# Replacements in a minibinder against a DsrE/DsrF-like protein

The target was a DsrE/DsrF-like family protein from Deinococcus, or possibly one domain of it.

Target sequence: MPSLKIAVVIFEDIKRDSGRVYRALITAEELIEAGEDVTVVFDGSGTESLAAVLDPDSRLHTLFERIRPHVRGACKHCARSHRVADVTEAAGIALLSEYKQHASLPALVREGYTVLTF

Starting binder: GRSREEIERELLAEIAALAALIERLPPGPSEEQRRQIRRLLWRLLWRISRTGFASNRRIRRAIRRLIAAARRRLRDPETERVLRVLLRLAS

Structure prediction before any mutation:
Amino acid sequence: MPSLKIAVVIFEDIKRDSGRVYRALITAEELIEAGEDVTVVFDGSGTESLAAVLDPDSRLHTLFERIRPHVRGACKHCARSHRVADVTEAAGIALLSEYKQHASLPALVREGYTVLTF
Amino acid sequence: GRSREEIERELLAEIAALAALIERLPPGPSEEQRRQIRRLLWRLLWRISRTGFASNRRIRRAIRRLIAAARRRLRDPETERVLRVLLRLAS
Repeated sequence: MPSLKIAVVIFEDIKRDSGRVYRALITAEELIEAGEDVTVVFDGSGTESLAAVLDPDSRLHTLFERIRPHVRGACKHCARSHRVADVTEAAGIALLSEYKQHASLPALVREGYTVLTF
Repeated sequence: GRSREEIERELLAEIAALAALIERLPPGPSEEQRRQIRRLLWRLLWRISRTGFASNRRIRRAIRRLIAAARRRLRDPETERVLRVLLRLAS
């Protein structure tokens, strides 16, 4: 039976450390396969990583697509400042603006998520 | 820097060139040809998004014509995913 409630928050820029982005995605996949309650948020420079893995020819694209149904969204302000807001929204991924145009990480904790940051 | 008119002209030229490349594809394009086209489509998507030209009427019209050409010549699911993102971007 599921006993974990995990928010995987991805800050890492795939161009800086693609391995860290990979670790985030496979951690989410492991938890999903175990039947846990998982939500995924792309924040900060992680919004560029999201745009990169949406590319069908990205090395991580297939893995991303497997966990995509569990993606809560991307920080709106950060996606805008990284100039990926339009592509993110066009791909059907929510732009989160719960707090001053940012995704609210405290809201995740309030909802009972343990937050893992990558 | 480049003026917005120069950027618009360059984007329109890029869209037209990609449409022409797609129309020249042989029947049943190879997986390598399809990957090449997807990379070009994705690069175009990035440029339009980062330059802020998604709302430009001439760009939107050109993108719709490109998508129509691509759908006639390329039927694979991966290409269709890129085309759907382009279509939404240009909506």

All structures and binding outcomes here were predicted by computer, and none was measured.

## Trial 1: valine 82 to alanine

Val82, in the binder's fourth helix, rested against the target's Pro56. With alanine there, computed binding went down. No reliable pose emerged, perhaps because a lone methyl group offered too little surface. The starting design remained the current lead.

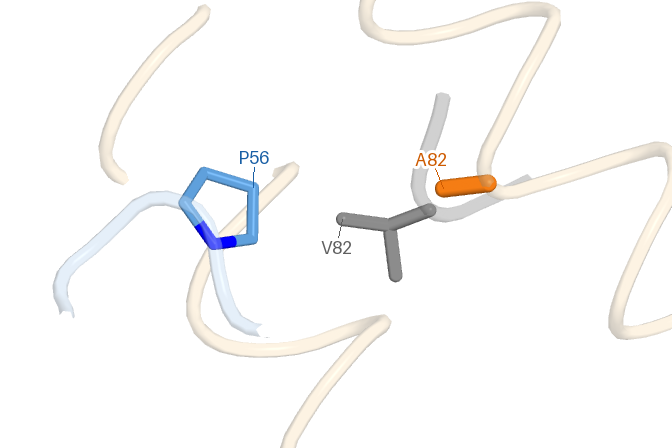
Valine 82 to alanine beside the target's Pro56, with the old side chain gray, the new one orange and target residues blue. Dashes in these pictures mark polar contacts in a single prediction; some don't hold up in repeat predictions, and the text doesn't count them.

## Trial 2: arginine 35 to isoleucine, leucine 45 to isoleucine

In the binder's second helix, Arg35 lay against the target's Asp57 and Leu45 against its Val87. Computed binding hardly moved, and neither replacement was kept. Ile35 only grazed Asp57, while Ile45, similar to leucine in size and character, still met Val87.

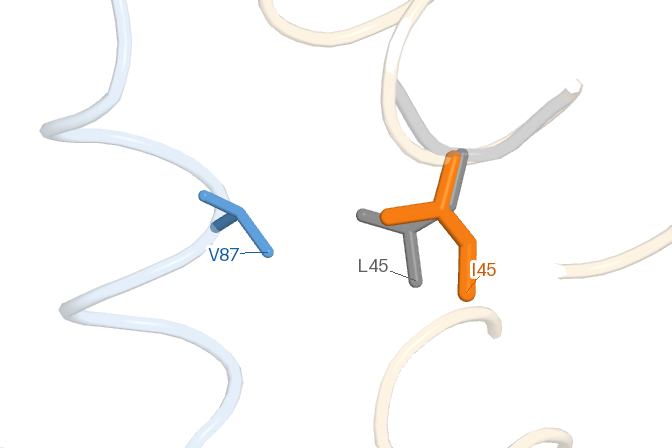
Leucine 45 to isoleucine beside the target's Val87.

## Trial 3: valine 85 to phenylalanine, arginine 88 to tyrosine

The binder's Val85 covered the target's Ala90 and Ala91, and Arg88 hydrogen-bonded to the Ala90 backbone. By the model, this variant was far less likely to bind. It found no dependable pose; the rings may have crowded the target helix, though neither could be blamed individually.

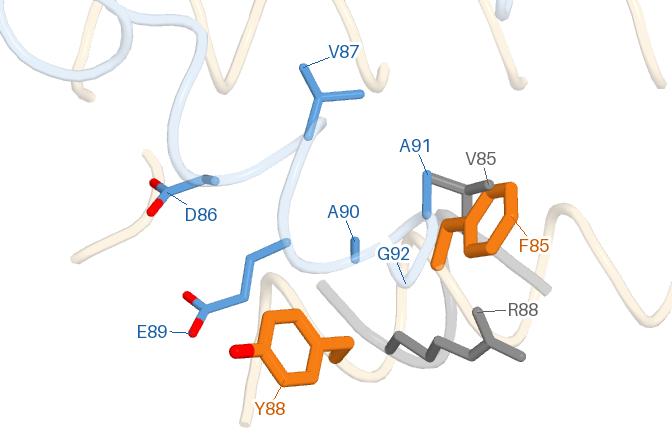
Valine 85 to phenylalanine and arginine 88 to tyrosine near the target's Glu89, Ala90 and Ala91.

## Trial 4: arginine 38 to serine, serine 49 to threonine

The binder's Arg38 formed a salt bridge with the target's Asp57, while Ser49 brushed its Arg83, Asp86 and Val87. Computed binding fell sharply. The pose became uncertain, and either the lost charge or threonine's extra methyl could have been responsible.

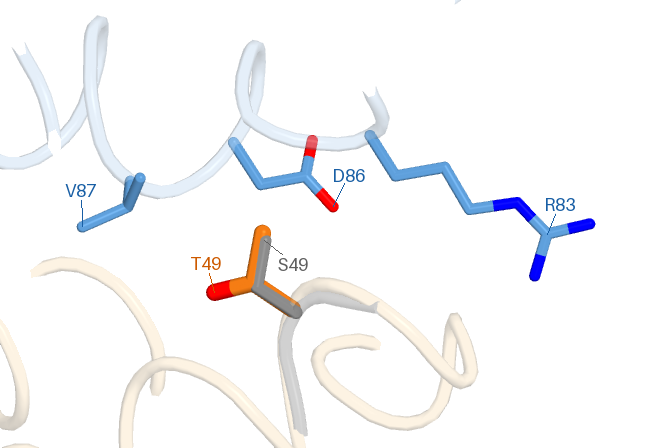
Serine 49 to threonine, laid onto the earlier pose, near the target's Arg83, Asp86 and Val87.

## Trial 5: arginine 50 to lysine

Arg50, in the binder's second helix, paired with the target's Glu48 and leaned on its Arg83. Lysine made the design more likely to bind, by the model, and this became the current lead.

Lys50 kept the salt bridge and hydrogen-bonded to the backbone of the target's His82, while its own backbone bonded to Arg83. Its compact amine probably suited this spot better than arginine's broad tip. The pose also shifted: the binder's Arg38 let go of the target's Asp57, Arg43 paired with Asp55 and Asp57, and Arg39 reached Pro56.

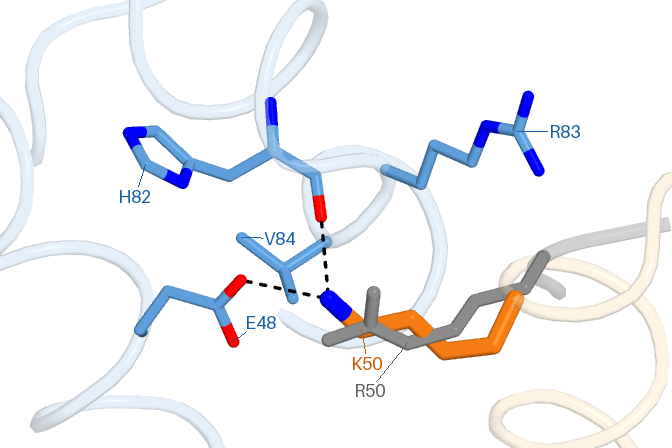
Arginine 50 to lysine among the target's Glu48, His82 and Arg83.

## Trial 6: leucine 45 to aspartate, arginine 88 to asparagine

The binder's Leu45 now lay against the target's Asp86 and Val87, and Arg88 formed salt bridges with its Asp86 and Glu89. Computed binding dropped steeply. No trustworthy pose remained, plausibly because the pair added a negative charge and removed a positive one beside an acidic surface.

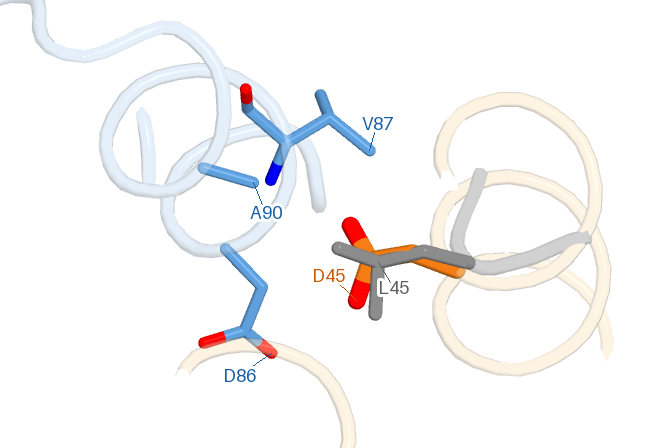
Leucine 45 to aspartate, laid onto the earlier pose, near the target's Asp86 and Val87.

## Trial 7: lysine 50 to aspartate

The binder's Lys50 linked the target's Glu48, His82 and Arg83. Aspartate left the design much less likely to bind, by the model. It had no settled pose, probably because a short acid would repel Glu48, which both arginine and lysine had attracted.

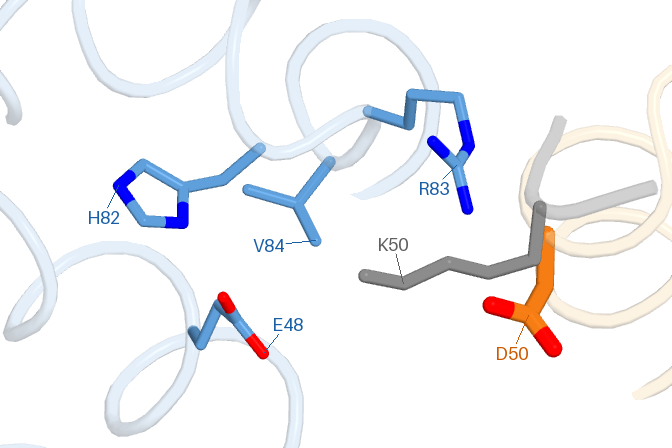
Lysine 50 to aspartate near the target's Glu48, His82 and Arg83.

## Trial 8: arginine 81 to lysine, arginine 88 to tyrosine

The binder's Arg81 rested on the target's Ala90 and Gly92, while Arg88 paired with its Asp86 and Glu89. The result was a large fall in computed binding.

In a shifted pose, Lys81 met the target's Pro56 and hydrogen-bonded to its His61, and Tyr88 lay on Glu89 and Ala90 without salt bridges. The binder's Arg43 lost its salt bridges too, as Arg35 and Arg38 took over Asp57. Giving up the charge at position 88 was a plausible cause, but was not tested alone.

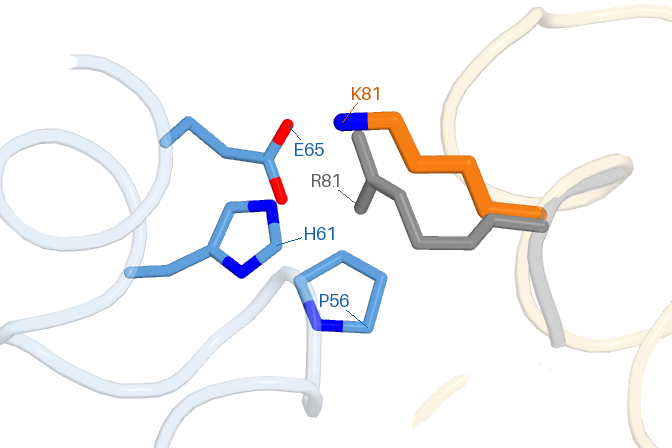
Arginine 81 to lysine, with the old binder laid onto the new pose, near the target's Pro56, His61 and Glu65.

## Trial 9: leucine 45 to tyrosine

The binder's Leu45 sat against the target's Asp86 and Val87. With tyrosine, the design was far less likely to bind, by the model. No convincing pose was found, suggesting that a space that accepted leucine or isoleucine could not hold a phenol ring.

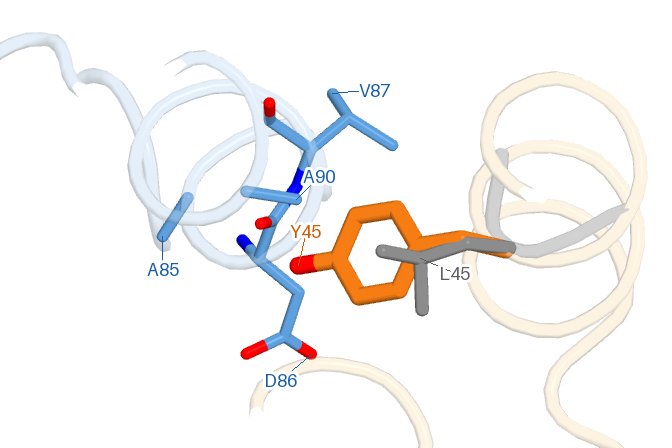
Leucine 45 to tyrosine, laid onto the earlier pose, near the target's Asp86, Val87 and Ala90.

## Trial 10: valine 85 to alanine

The binder's Val85 nestled among the target's Asp86, Glu89 and Ala90. Computed binding went down markedly. Ala85 reached only Ala90, and the binder's Arg88 lost its salt bridge to Asp86, so valine's bulk probably helped seat the fourth helix.

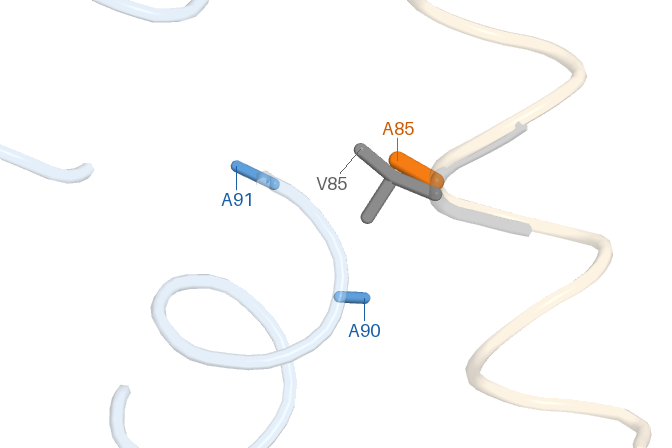
Valine 85 to alanine, with the old binder laid onto the new pose, near the target's Ala90 and Ala91.

## Trial 11: glycine 52 to glutamine

Gly52, in a binder loop, scarcely reached the target's Arg83. Glutamine sent computed binding up sharply and was carried into the current lead. Gln52 lay along Arg83 and hydrogen-bonded to it, as a long, neutral amide can do without charge repulsion. That apparently outweighed the lost contact between the binder's Trp46 and the target's Ala51.

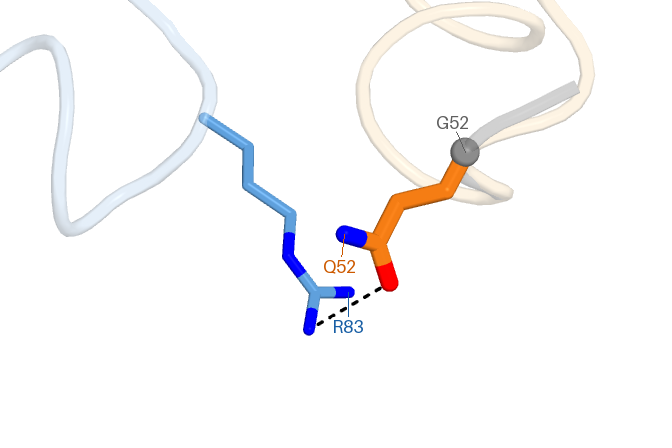
Glycine 52 to glutamine beside the target's Arg83.

## Trial 12: tryptophan 42 to phenylalanine, tryptophan 46 to tyrosine

In the binder's second helix, Trp42 touched the target's Leu54, Asp55 and Val87 and hydrogen-bonded to the Val87 backbone; Trp46 also touched Val87. The variant was more likely to bind, by the model, and became the current lead.

Phe42 gave up the hydrogen bond and Asp55 but lay against Leu54, Val87, Ala90 and Ala91. Tyr46 met both Ala51 and Val87. Smaller rings may have fitted this nonpolar patch better, though their separate contributions were unknown.

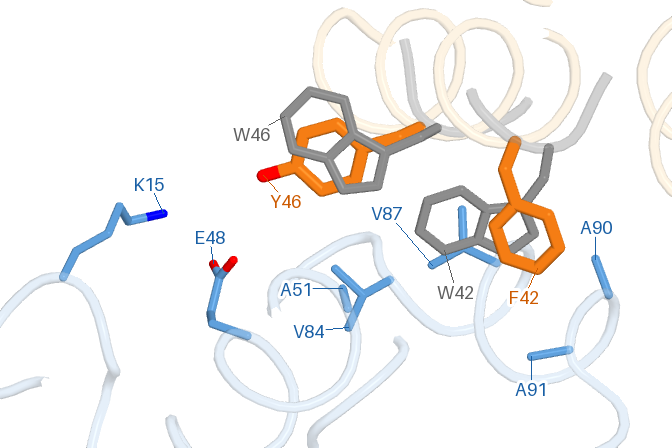
Tryptophan 42 to phenylalanine and tryptophan 46 to tyrosine near the target's Ala51, Val87, Ala90 and Ala91.

## Trial 13: arginine 81 to histidine, leucine 89 to arginine

The binder's Arg81 lay on the target's Ala90 and Gly92, and Leu89 on its Asp86. Computed binding declined. His81 kept Ala90, lost Gly92 and hydrogen-bonded to the Glu89 backbone, while Arg89 formed a salt bridge with Asp86. These new polar contacts did not explain the decline.

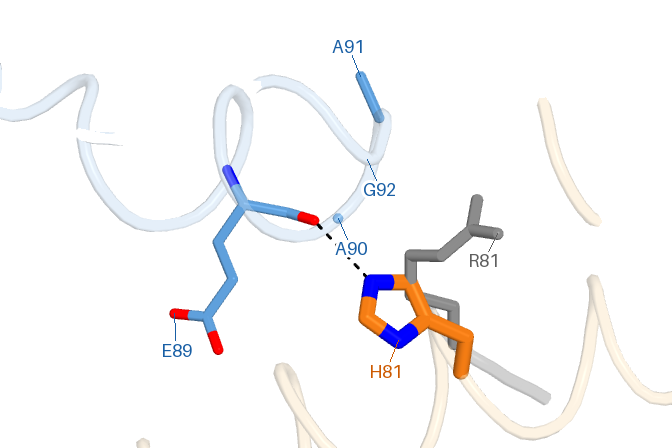
Arginine 81 to histidine near the target's Glu89, Ala90 and Gly92.

## Trial 14: leucine 40 to arginine

Leu40, in the binder's second helix, had no lasting contact with the target. The variant was about as likely to bind as the current lead, by the model, and was not kept. Arg40 also stayed clear of the target, which probably accounted for the indifference.

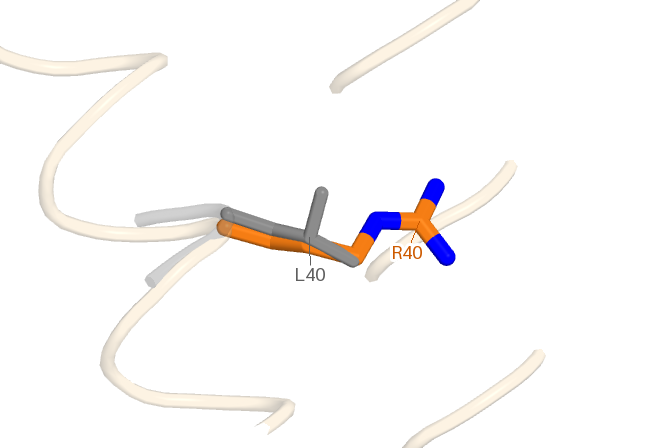
Leucine 40 to arginine, with no target residue close enough to draw.

## Trial 15: valine 85 to threonine

The binder's Val85 touched the target's Asp86, Glu89 and Ala90. Threonine lowered computed binding. It retained Asp86 and Ala90 but lost Glu89. Since threonine is shaped much like valine, the site seemed to favor nonpolar character as well as size.

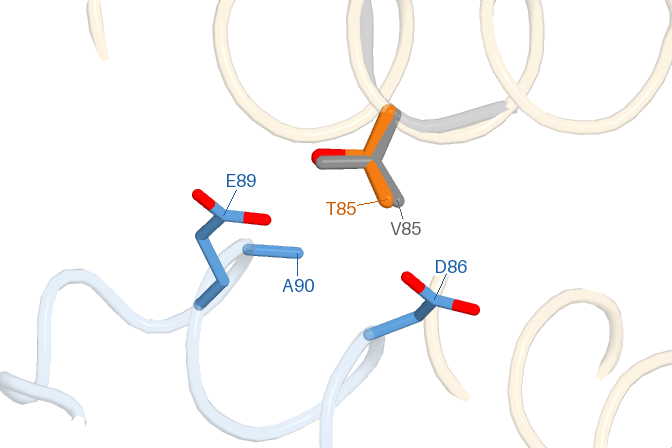
Valine 85 to threonine near the target's Asp86, Glu89 and Ala90.

## Trial 16: leucine 89 to phenylalanine

Leu89, in the binder's fourth helix, leaned on the target's Asp86. By the model, phenylalanine made the design less likely to bind. Phe89 touched the same residue, so the contacts offered no clear reason.

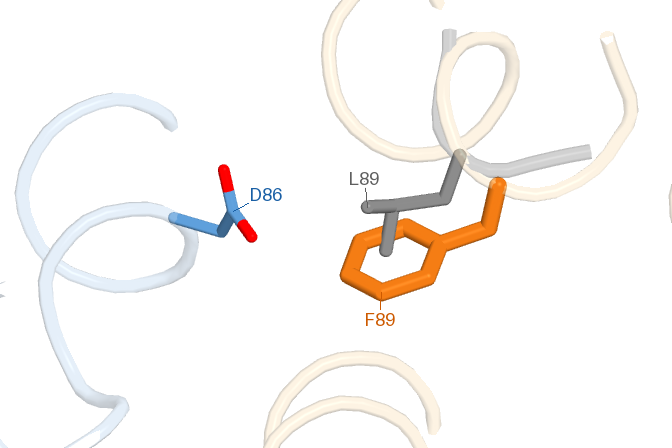
Leucine 89 to phenylalanine beside the target's Asp86.

## Trial 17: serine 49 to glycine, valine 82 to tyrosine

The binder's Ser49 grazed the target's Arg83 and Asp86, and Val82 now rested on its Ala90. Computed binding went up, and both replacements joined the current lead.

Gly49 only skimmed Arg83, and Tyr82 stayed on Ala90. The binder's Phe42 gained the target's Asp55 and Tyr46 its Val84, although the binder's Arg81 came near the like-charged target Arg68. Less bulk at position 49, more surface at 82, or both may have improved the fit.

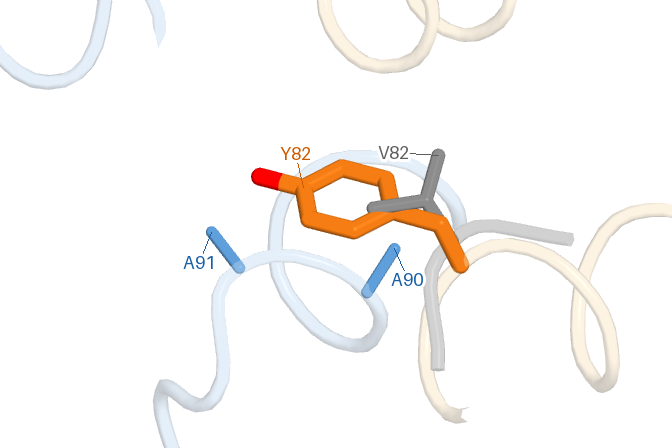
Valine 82 to tyrosine near the target's Ala90 and Ala91.

## The final design and what the predictions favored

The design from trial 17 was the best overall, carrying Phe42, Tyr46, Gly49, Lys50, Gln52 and Tyr82. By the model, it was far more likely to bind than the starting binder, and its interface was predicted with confidence.

Final binder: GRSREEIERELLAEIAALAALIERLPPGPSEEQRRQIRRLLFRLLYRIGKTQFASNRRIRRAIRRLIAAARRRLRDPETERYLRVLLRLAS

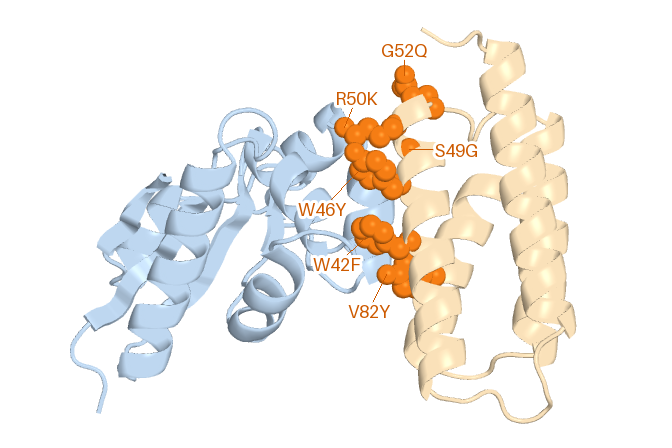
The final complex, with the target pale blue, the binder pale orange and side chains differing from the start as orange spheres.

The predictions favored closely sized nonpolar groups over the target's Ala51, Leu54, Val87 and Ala90: single rings at binder positions 42 and 46, leucine or isoleucine at 45, and valine at 85. Around this patch they favored positive charge, with the binder's Lys50 facing the target's Glu48, Arg39 and Arg43 facing the Asp55 to Asp57 loop, and Arg88 facing Asp86 and Glu89. Glutamine at binder position 52, against the target's Arg83, gave the clearest single gain. Glycine at 49 and tyrosine at 82 were supported only as a pair.

In the binder, the predictions argued against an acid at 50, tyrosine at 45, alanine at 82, alanine or threonine at 85, and phenylalanine at 89. Every variant that replaced Arg81 or Arg88 also lost computed binding, though always alongside another replacement.